Side-chain swaps in a nanobody against the atnA carrier domain

The target is the carrier domain of the nonribosomal peptide synthetase atnA from Emericella nidulans.

Target sequence: EPVTETEKAVASLWSQVLKIPYESFGLNDNFFRLGGDSISAMKLSAAARSTGMSLTVAKIFGHPTLEAMSQIAVELS

Starting nanobody, numbered sequentially along the chain: QVQLQESGGGLVQAGGSLRLSCATSTHISSIGIMAWFRQAPGKEREFVAVLNVRRGTTDYANSVKNRFTISRDNAKNTVYLQMNSLKPEDTAVYYCAATKGRWMLRTSGFYDNWGQGTQVTVSS

Co-folded model of the target and the binder:
């Protein structure tokens, strides 16, 4: 279950992009096992930018769990 | 806990403009994210606009983009929603919301401080 502000934000973006309930997944879940693909990864990157978050497609592939992805998300400069 | 109070709602003809205000009980610089939501009768509360107070960045729902502008006046501890080219479908109770943090989220459940709302009615 998301705890930090960033974990909650990334989880809300996953929910939006994958069209799954926010409460249906947790920190150990994998974006791609939940139905993500390269197209949804691009959508996730764009959605993150809208919130002020830098989360590149390369980083999404490299850090596919909710917990790991949240740890590498940073503010846009 | 910050207290929020909206004002400026009313009746306006389609094509008209209104400016809503959201006064805050604390210095606006101590608030992270401020947003406007609206709720029409029989519908769910929907996102309208959001401002990151520290950075000055904004985001908007597609339905209001280029017609509505969120802004602030730090000296008056007030956030504004300028609503231009109003349409009957903009009729709703408008709510100001705030949360601490840095992400401009569109989901109402992430906002922990809310105003009482102000009615905007756009006649055809």
């Amino acid at each position: 279950e998301p705890v930090t502000e960033t974990e909650k934000a990334v989880a809300s973006l996953w929910s939006q992009v994958l069209k799954i309930p926010y409460e249906s997944f947790g920190l150990n879940d994998n974006f791609f096992r939940l139905g993500g693909d390269s197209i949804s990864a691009m959508k996730l990157s764009a959605a993150a930018r809208s919130t002020g978050m830098s989360l590149t497609v390369a980083k999404i592939f490299g850090h596919p769990t909710l917990e790991a992805m949240s740890q590498i998300a940073v503010e846009l400069s | 806990q910050v207290q929020l109070q909206e004002s400026g709602g009313g009746l306006v003809q389609a094509g008209g403009s209104l400016r809503l205000s959201c006064a805050t009980s604390t210095h606006i610089s101590s608030i992270g994210i401020m947003a406007w939501f609206r709720q029409a009768p029989g519908k769910e509360r929907e996102f309208v606009a959001v401002l990151n107070v520290r950075r000055g960045t904004t985001d908007y729902a597609n339905s209001v983009k280029n017609r509505f502008t969120i802004s602030r006046d730090n000296a008056k501890n007030t956030v504004y929603l300028q609503m231009n080219s109003l349409k009957p479908e903009d009729t709703a109770v408008y709510y100001c919301a705030a949360t601490k943090g840095r992400w401009m989220l569109r989901t109402s459940g992430f906002y922990d401080n809310w105003g009482q709302g102000t009615q905007v009615t756009v006649s055809s």

All structures and effects described here come from comparing computed models of the complex, and none is measured.

Variant 1. Phenylalanine in place of Trp103 and leucine in place of Met104, both in the nanobody's CDR3, rank better than the starting design. The smaller ring gives up a hydrogen bond to the target's Thr6 but still packs against Glu5, Thr6, Ala9, Gly52, Met53 and Glu75. Leucine, like methionine, rests on the target's Thr51 and hydrogen-bonds to it backbone to backbone. Nearby, the binder's Arg102 gains packing and a salt bridge with Glu5, and its Thr107 gains a hydrogen bond to Ser12. The loop may sit more snugly, though neither swap can be credited alone. Both carry forward as the baseline, the best design so far.

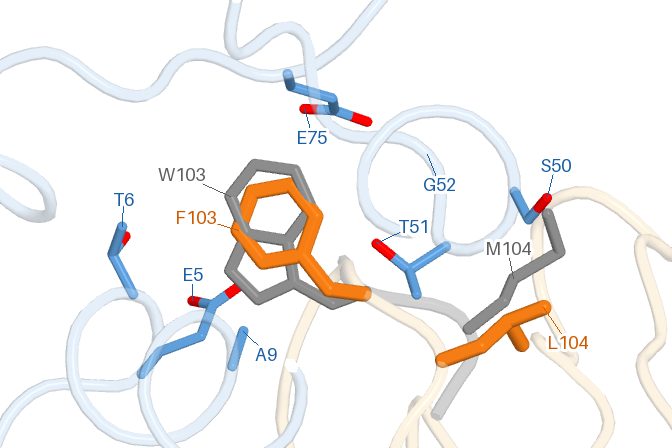
Phe103 and Leu104 near Glu5, Thr6, Ala9, Thr51 and Glu75, with old side chains gray, new ones orange and target residues blue. Dashes in these pictures mark polar contacts in a single prediction; the text follows the consensus of the predictions, so the two can differ.

Variant 2. Isoleucine in place of Thr99, in CDR3, is predicted to stabilize the complex. Threonine has no lasting contact with the target, and isoleucine only grazes its Lys8, so the contacts explain little. A more hydrophobic side chain may help support the loop. Ile99 joins the baseline.

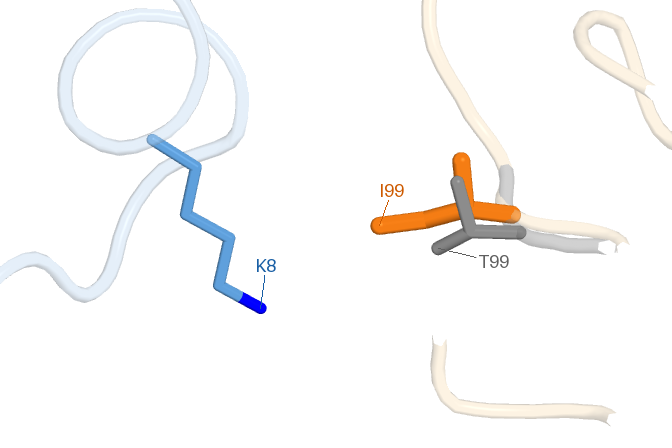
Isoleucine replacing Thr99, beside the target's Lys8.

Variant 3. Proline in place of Ser108 leaves the ranking about level. Neither residue at this CDR3 position touches the target consistently. The binder's Asp112 gains a salt bridge to the target's Lys8 while Arg102 loses one to Glu75, changes that may offset each other. The baseline keeps serine.

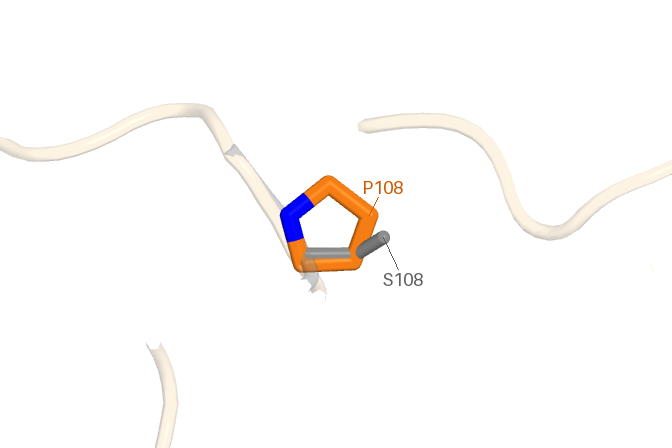
Proline replacing Ser108, with no target residue close enough to draw.

Variant 4. With threonine in place of Leu104, the design ranks about the same. The shorter side chain no longer packs on the target's Thr51, but the backbone hydrogen bond survives, suggesting that it matters more than the packing. The binder's Arg106 and Thr107 add backbone hydrogen bonds to the target's Ser12, and Arg102 loses its salt bridge to Glu75. Leucine stays.

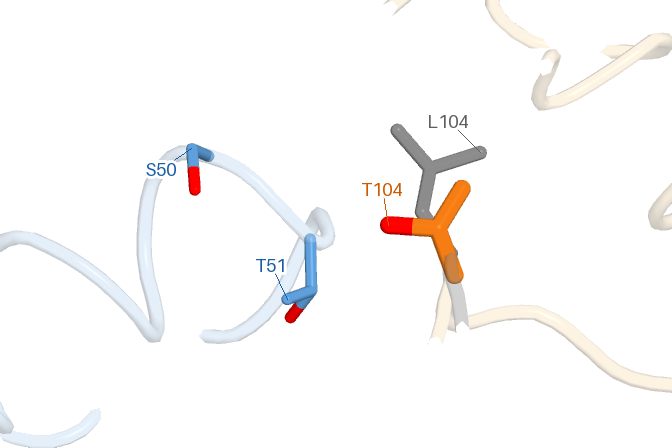
Threonine replacing Leu104, near the target's Ser50 and Thr51.

Variant 5. Valine in place of Phe103 makes the nanobody far less likely to bind, by the model. In the baseline, the ring lies against the target's Thr6, Ala9, Gly52, Met53, Val74 and Glu75. With valine, no reliable binding arrangement emerges. Although hydrophobic, it is probably too short to span a patch that both phenylalanine and tryptophan cover.

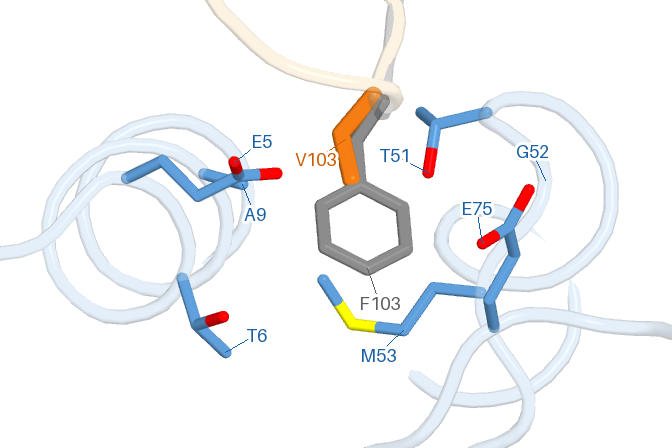
Valine replacing Phe103, overlaid on the baseline pose near the target's Thr6, Ala9, Gly52 and Met53.

Variant 6. Lysine in place of Gly101 and glutamine in place of Phe110, both in CDR3, rank far worse. The glycine only brushes the target's Glu5, whereas the phenylalanine packs against Pro2, Lys8, Ala11, Ser12 and Tyr22. The model cannot place this variant with confidence. Added bulk at 101, the missing ring at 110, or both could be responsible.

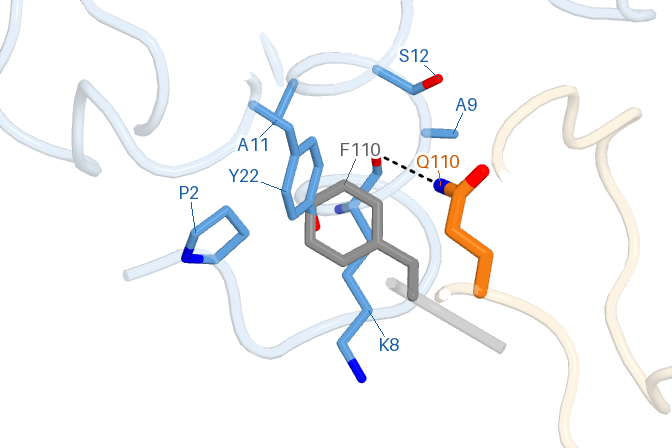
Glutamine replacing Phe110, among the target's Pro2, Lys8, Ala11, Ser12 and Tyr22.

Variant 7. Arginine in place of Gly101 is predicted to destabilize the complex severely. A positive charge near the target's Glu5 might seem attractive, yet the light contact made by glycine gives way to an uncertain pose. Glycine takes little space and permits unusual backbone angles, and the loop may depend on either property.

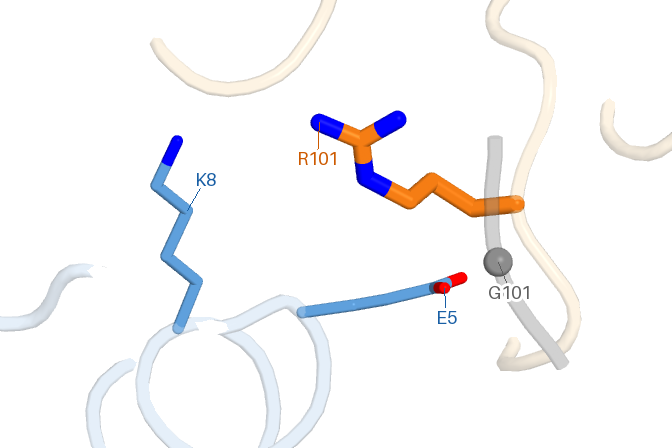
Arginine replacing Gly101, near the target's Glu5 and Lys8.

Variant 8. Aspartate in place of Leu104 and phenylalanine in place of Leu105 leave the design much less likely to bind, by the model. In the baseline, Leu104 packs on and hydrogen-bonds to the target's Thr51, while its CDR3 neighbor Leu105 skims Lys8, Ala9 and Ser12. The variant has no dependable pose. A charge against Thr51 could be costly, or the ring could crowd the target's helix, but the paired swaps cannot separate these explanations.

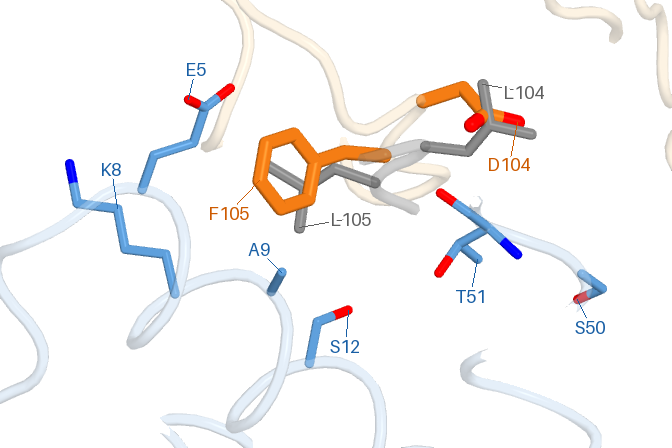
Asp104 and Phe105, near the target's Lys8, Ala9, Ser12 and Thr51.

Variant 9. Phenylalanine in place of Leu104 and isoleucine in place of Thr107 rank far below the baseline. The ring packs on the target's Ser50 and Thr51, but the backbone hydrogen bond to Thr51 disappears. Isoleucine, in CDR3, still touches the target's Tyr22 and packs on Ser12, but lacks the hydroxyl with which threonine can bond to that serine. The binder's Leu105 gains packing on Lys8 and Ala9, while Phe110 leaves Ala11. The extra packing apparently cannot repay two lost hydrogen bonds.

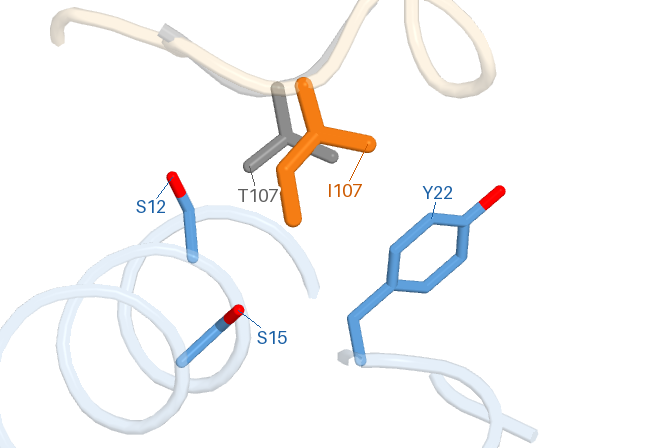
Isoleucine replacing Thr107, near the target's Ser12, Ser15 and Tyr22.

Variant 10. On its own, phenylalanine in place of Leu104 also ranks far worse, so this swap suffices for a large drop. Again it trades the backbone hydrogen bond to the target's Thr51 for packing that extends to Ser50. The binder's Arg55 loses its salt bridge to Glu75, although Leu105 gains packing on Ala9, and Arg106 and Thr107 gain backbone bonds to Ser12. Methionine, leucine and threonine all preserve the Thr51 bond, so the bulky ring probably pushes the backbones apart.

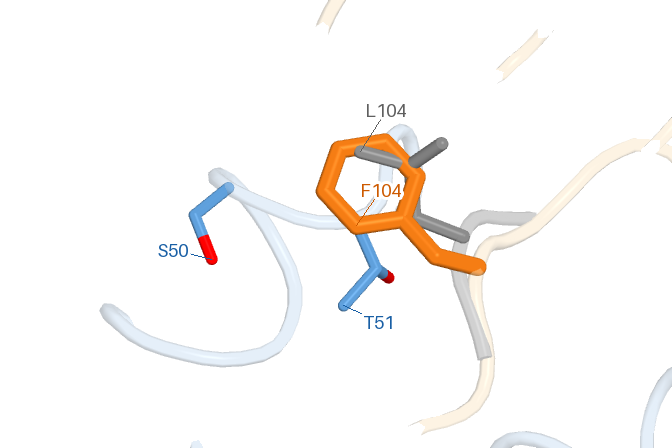
Phenylalanine replacing Leu104, near the target's Ser50 and Thr51.

Variant 11. Histidine in place of Arg102 and threonine in place of Phe103 are predicted to destabilize the complex greatly. In the baseline, the arginine packs against and forms salt bridges with the target's Glu5 and Glu75, and also hydrogen-bonds to Thr6 and, through its own backbone, to Glu5. The variant yields no trustworthy pose. Histidine is shorter and mostly uncharged, and threonine is as small as the valine already tried at 103, so either swap could do the damage.

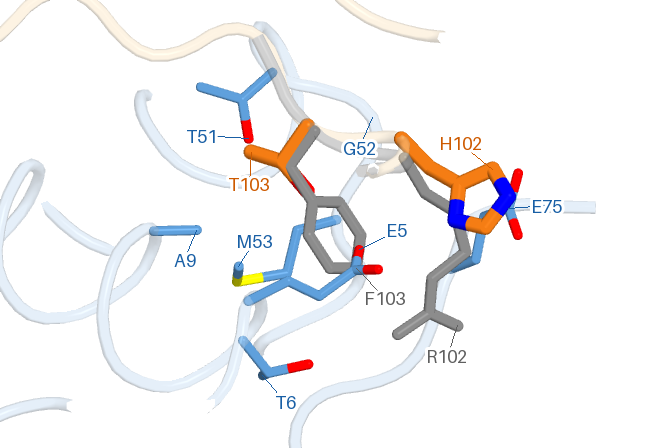
His102 and Thr103 overlaid on the baseline pose, near the target's Glu5, Thr6, Ala9 and Glu75.

Variant 12. Asparagine in place of Arg55, in CDR2, and tyrosine in place of Phe110 rank worse. Arginine forms a salt bridge with the target's Glu75 and a hydrogen bond to the Leu76 backbone, and the short, neutral asparagine keeps neither. Tyrosine hydrogen-bonds to the target's Glu5 and packs on Glu5, Lys8 and Ala9, abandoning Pro2, Ala11, Ser12 and Tyr22. The binder's Leu105 gains packing, but Arg102 loses its Glu75 salt bridge and Glu5 packing, and Phe103 slips off Thr6. Either swap may contribute.

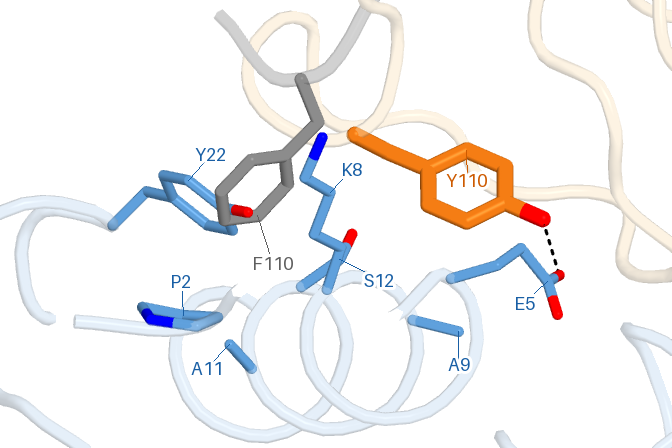
Tyrosine replacing Phe110, near the target's Glu5, Lys8, Ala9 and Tyr22.

Variant 13. Leucine in place of Phe110 makes binding far less likely, by the model. It retains packing on the target's Lys8 and Tyr22 but misses Pro2, Ala11 and Ser12. The binder's Phe103 also loses contact with Thr6, while Leu105 gains packing on Ala9. Hydrophobicity alone seems insufficient here, and the breadth of the flat ring probably matters.

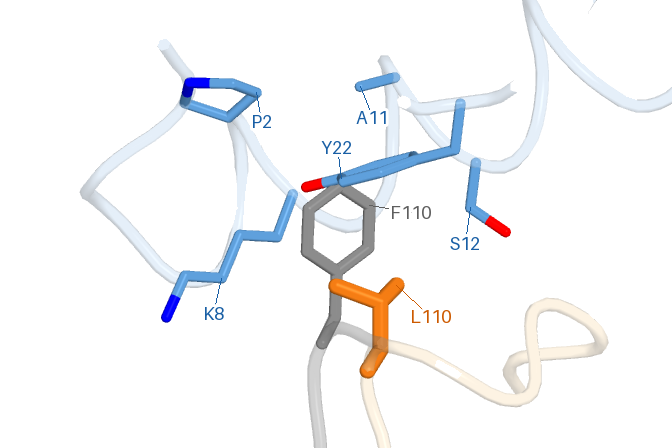
Leucine replacing Phe110, among the target's Pro2, Lys8, Ala11, Ser12 and Tyr22.

Variant 14. With leucine in place of Phe103, the design ranks far worse. The ring's broad contact, including the target's Ala9, Gly52 and Met53, is replaced by a pose too uncertain to interpret. Leucine reaches farther than valine yet fares similarly, which points to a need for an aromatic face.

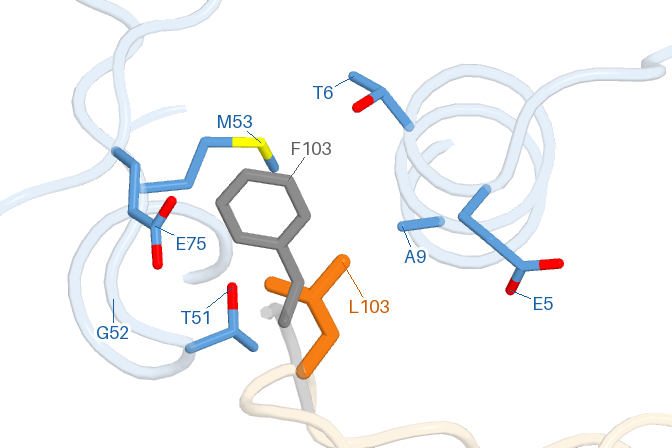
Leucine replacing Phe103, near the target's Thr6, Ala9, Gly52, Met53 and Glu75.

Variant 15. Glutamine in place of Gly101 is predicted to destabilize the complex. Where glycine scarcely meets the target's Glu5, glutamine packs on it and hydrogen-bonds to its backbone. However, the binder's Arg102 loses its own packing on Glu5. As with arginine at 101, a side chain seems to disturb the loop, and the new contacts do not compensate.

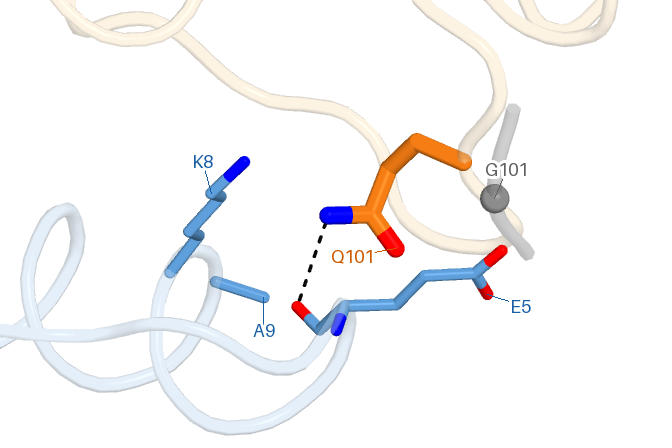
Glutamine replacing Gly101, near the target's Glu5, Lys8 and Ala9.

Variant 16. Methionine in place of Gly109 and glutamate in place of Phe110 rank much worse. In CDR3, glycine's faint contact with the target's Tyr22 becomes methionine packing on Glu23. Glutamate holds on to Ser12 and Tyr22 but loses Pro2, Lys8 and Ala11. The binder's Arg102 and Phe103 lose their hydrogen bond and packing with Thr6, respectively, while Leu105 gains packing on Ala9. Losing the ring is a plausible cause, given leucine's result at 110, but methionine's share is unknown.

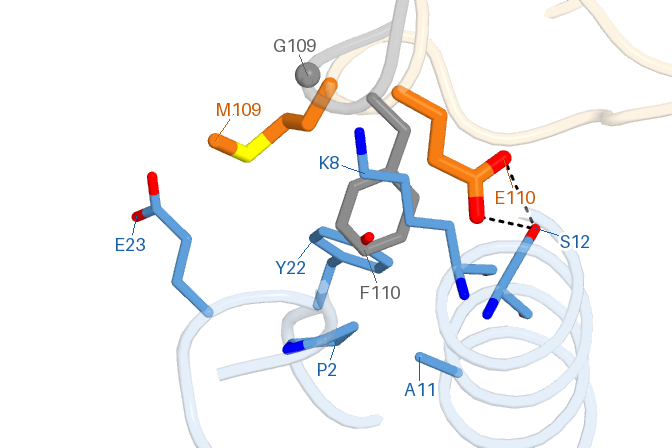
Met109 and Glu110, near the target's Lys8, Ser12, Tyr22 and Glu23.

The best design overall is variant 2, carrying Ile99, Phe103 and Leu104. It ranks far better than the start, and its interface is predicted with confidence.

Final sequence: QVQLQESGGGLVQAGGSLRLSCATSTHISSIGIMAWFRQAPGKEREFVAVLNVRRGTTDYANSVKNRFTISRDNAKNTVYLQMNSLKPEDTAVYYCAAIKGRFLLRTSGFYDNWGQGTQVTVSS

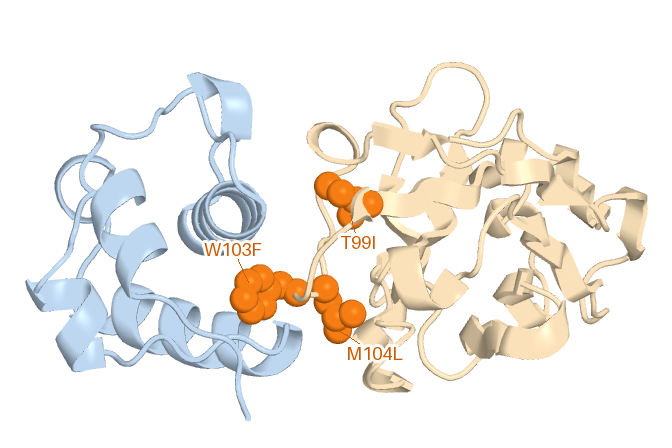
The final complex, with the target pale blue, the nanobody pale orange and the changed side chains as orange spheres.

Against this target, the predictions favor two phenylalanines in the binder's CDR3. Phe103 covers the patch around the target's Ala9, Gly52 and Met53, where tryptophan also fits, and Phe110 spans Pro2, Lys8, Ala11, Ser12 and Tyr22. Long, positive side chains at binder positions 55 and 102 pair with the target's Glu75, with Arg102 also reaching Glu5, although neither arginine is swapped alone.

Position 104 appears to need a side chain that preserves the backbone hydrogen bond to the target's Thr51, as leucine and threonine do. Thr107 supplies a hydrogen bond to the target's Ser12, isoleucine is preferred to threonine at 99, and 108 tolerates proline. The models argue against nonaromatic residues at 103 or 110, a bulky ring at 104, and long side chains in place of Gly101, even when they add contacts.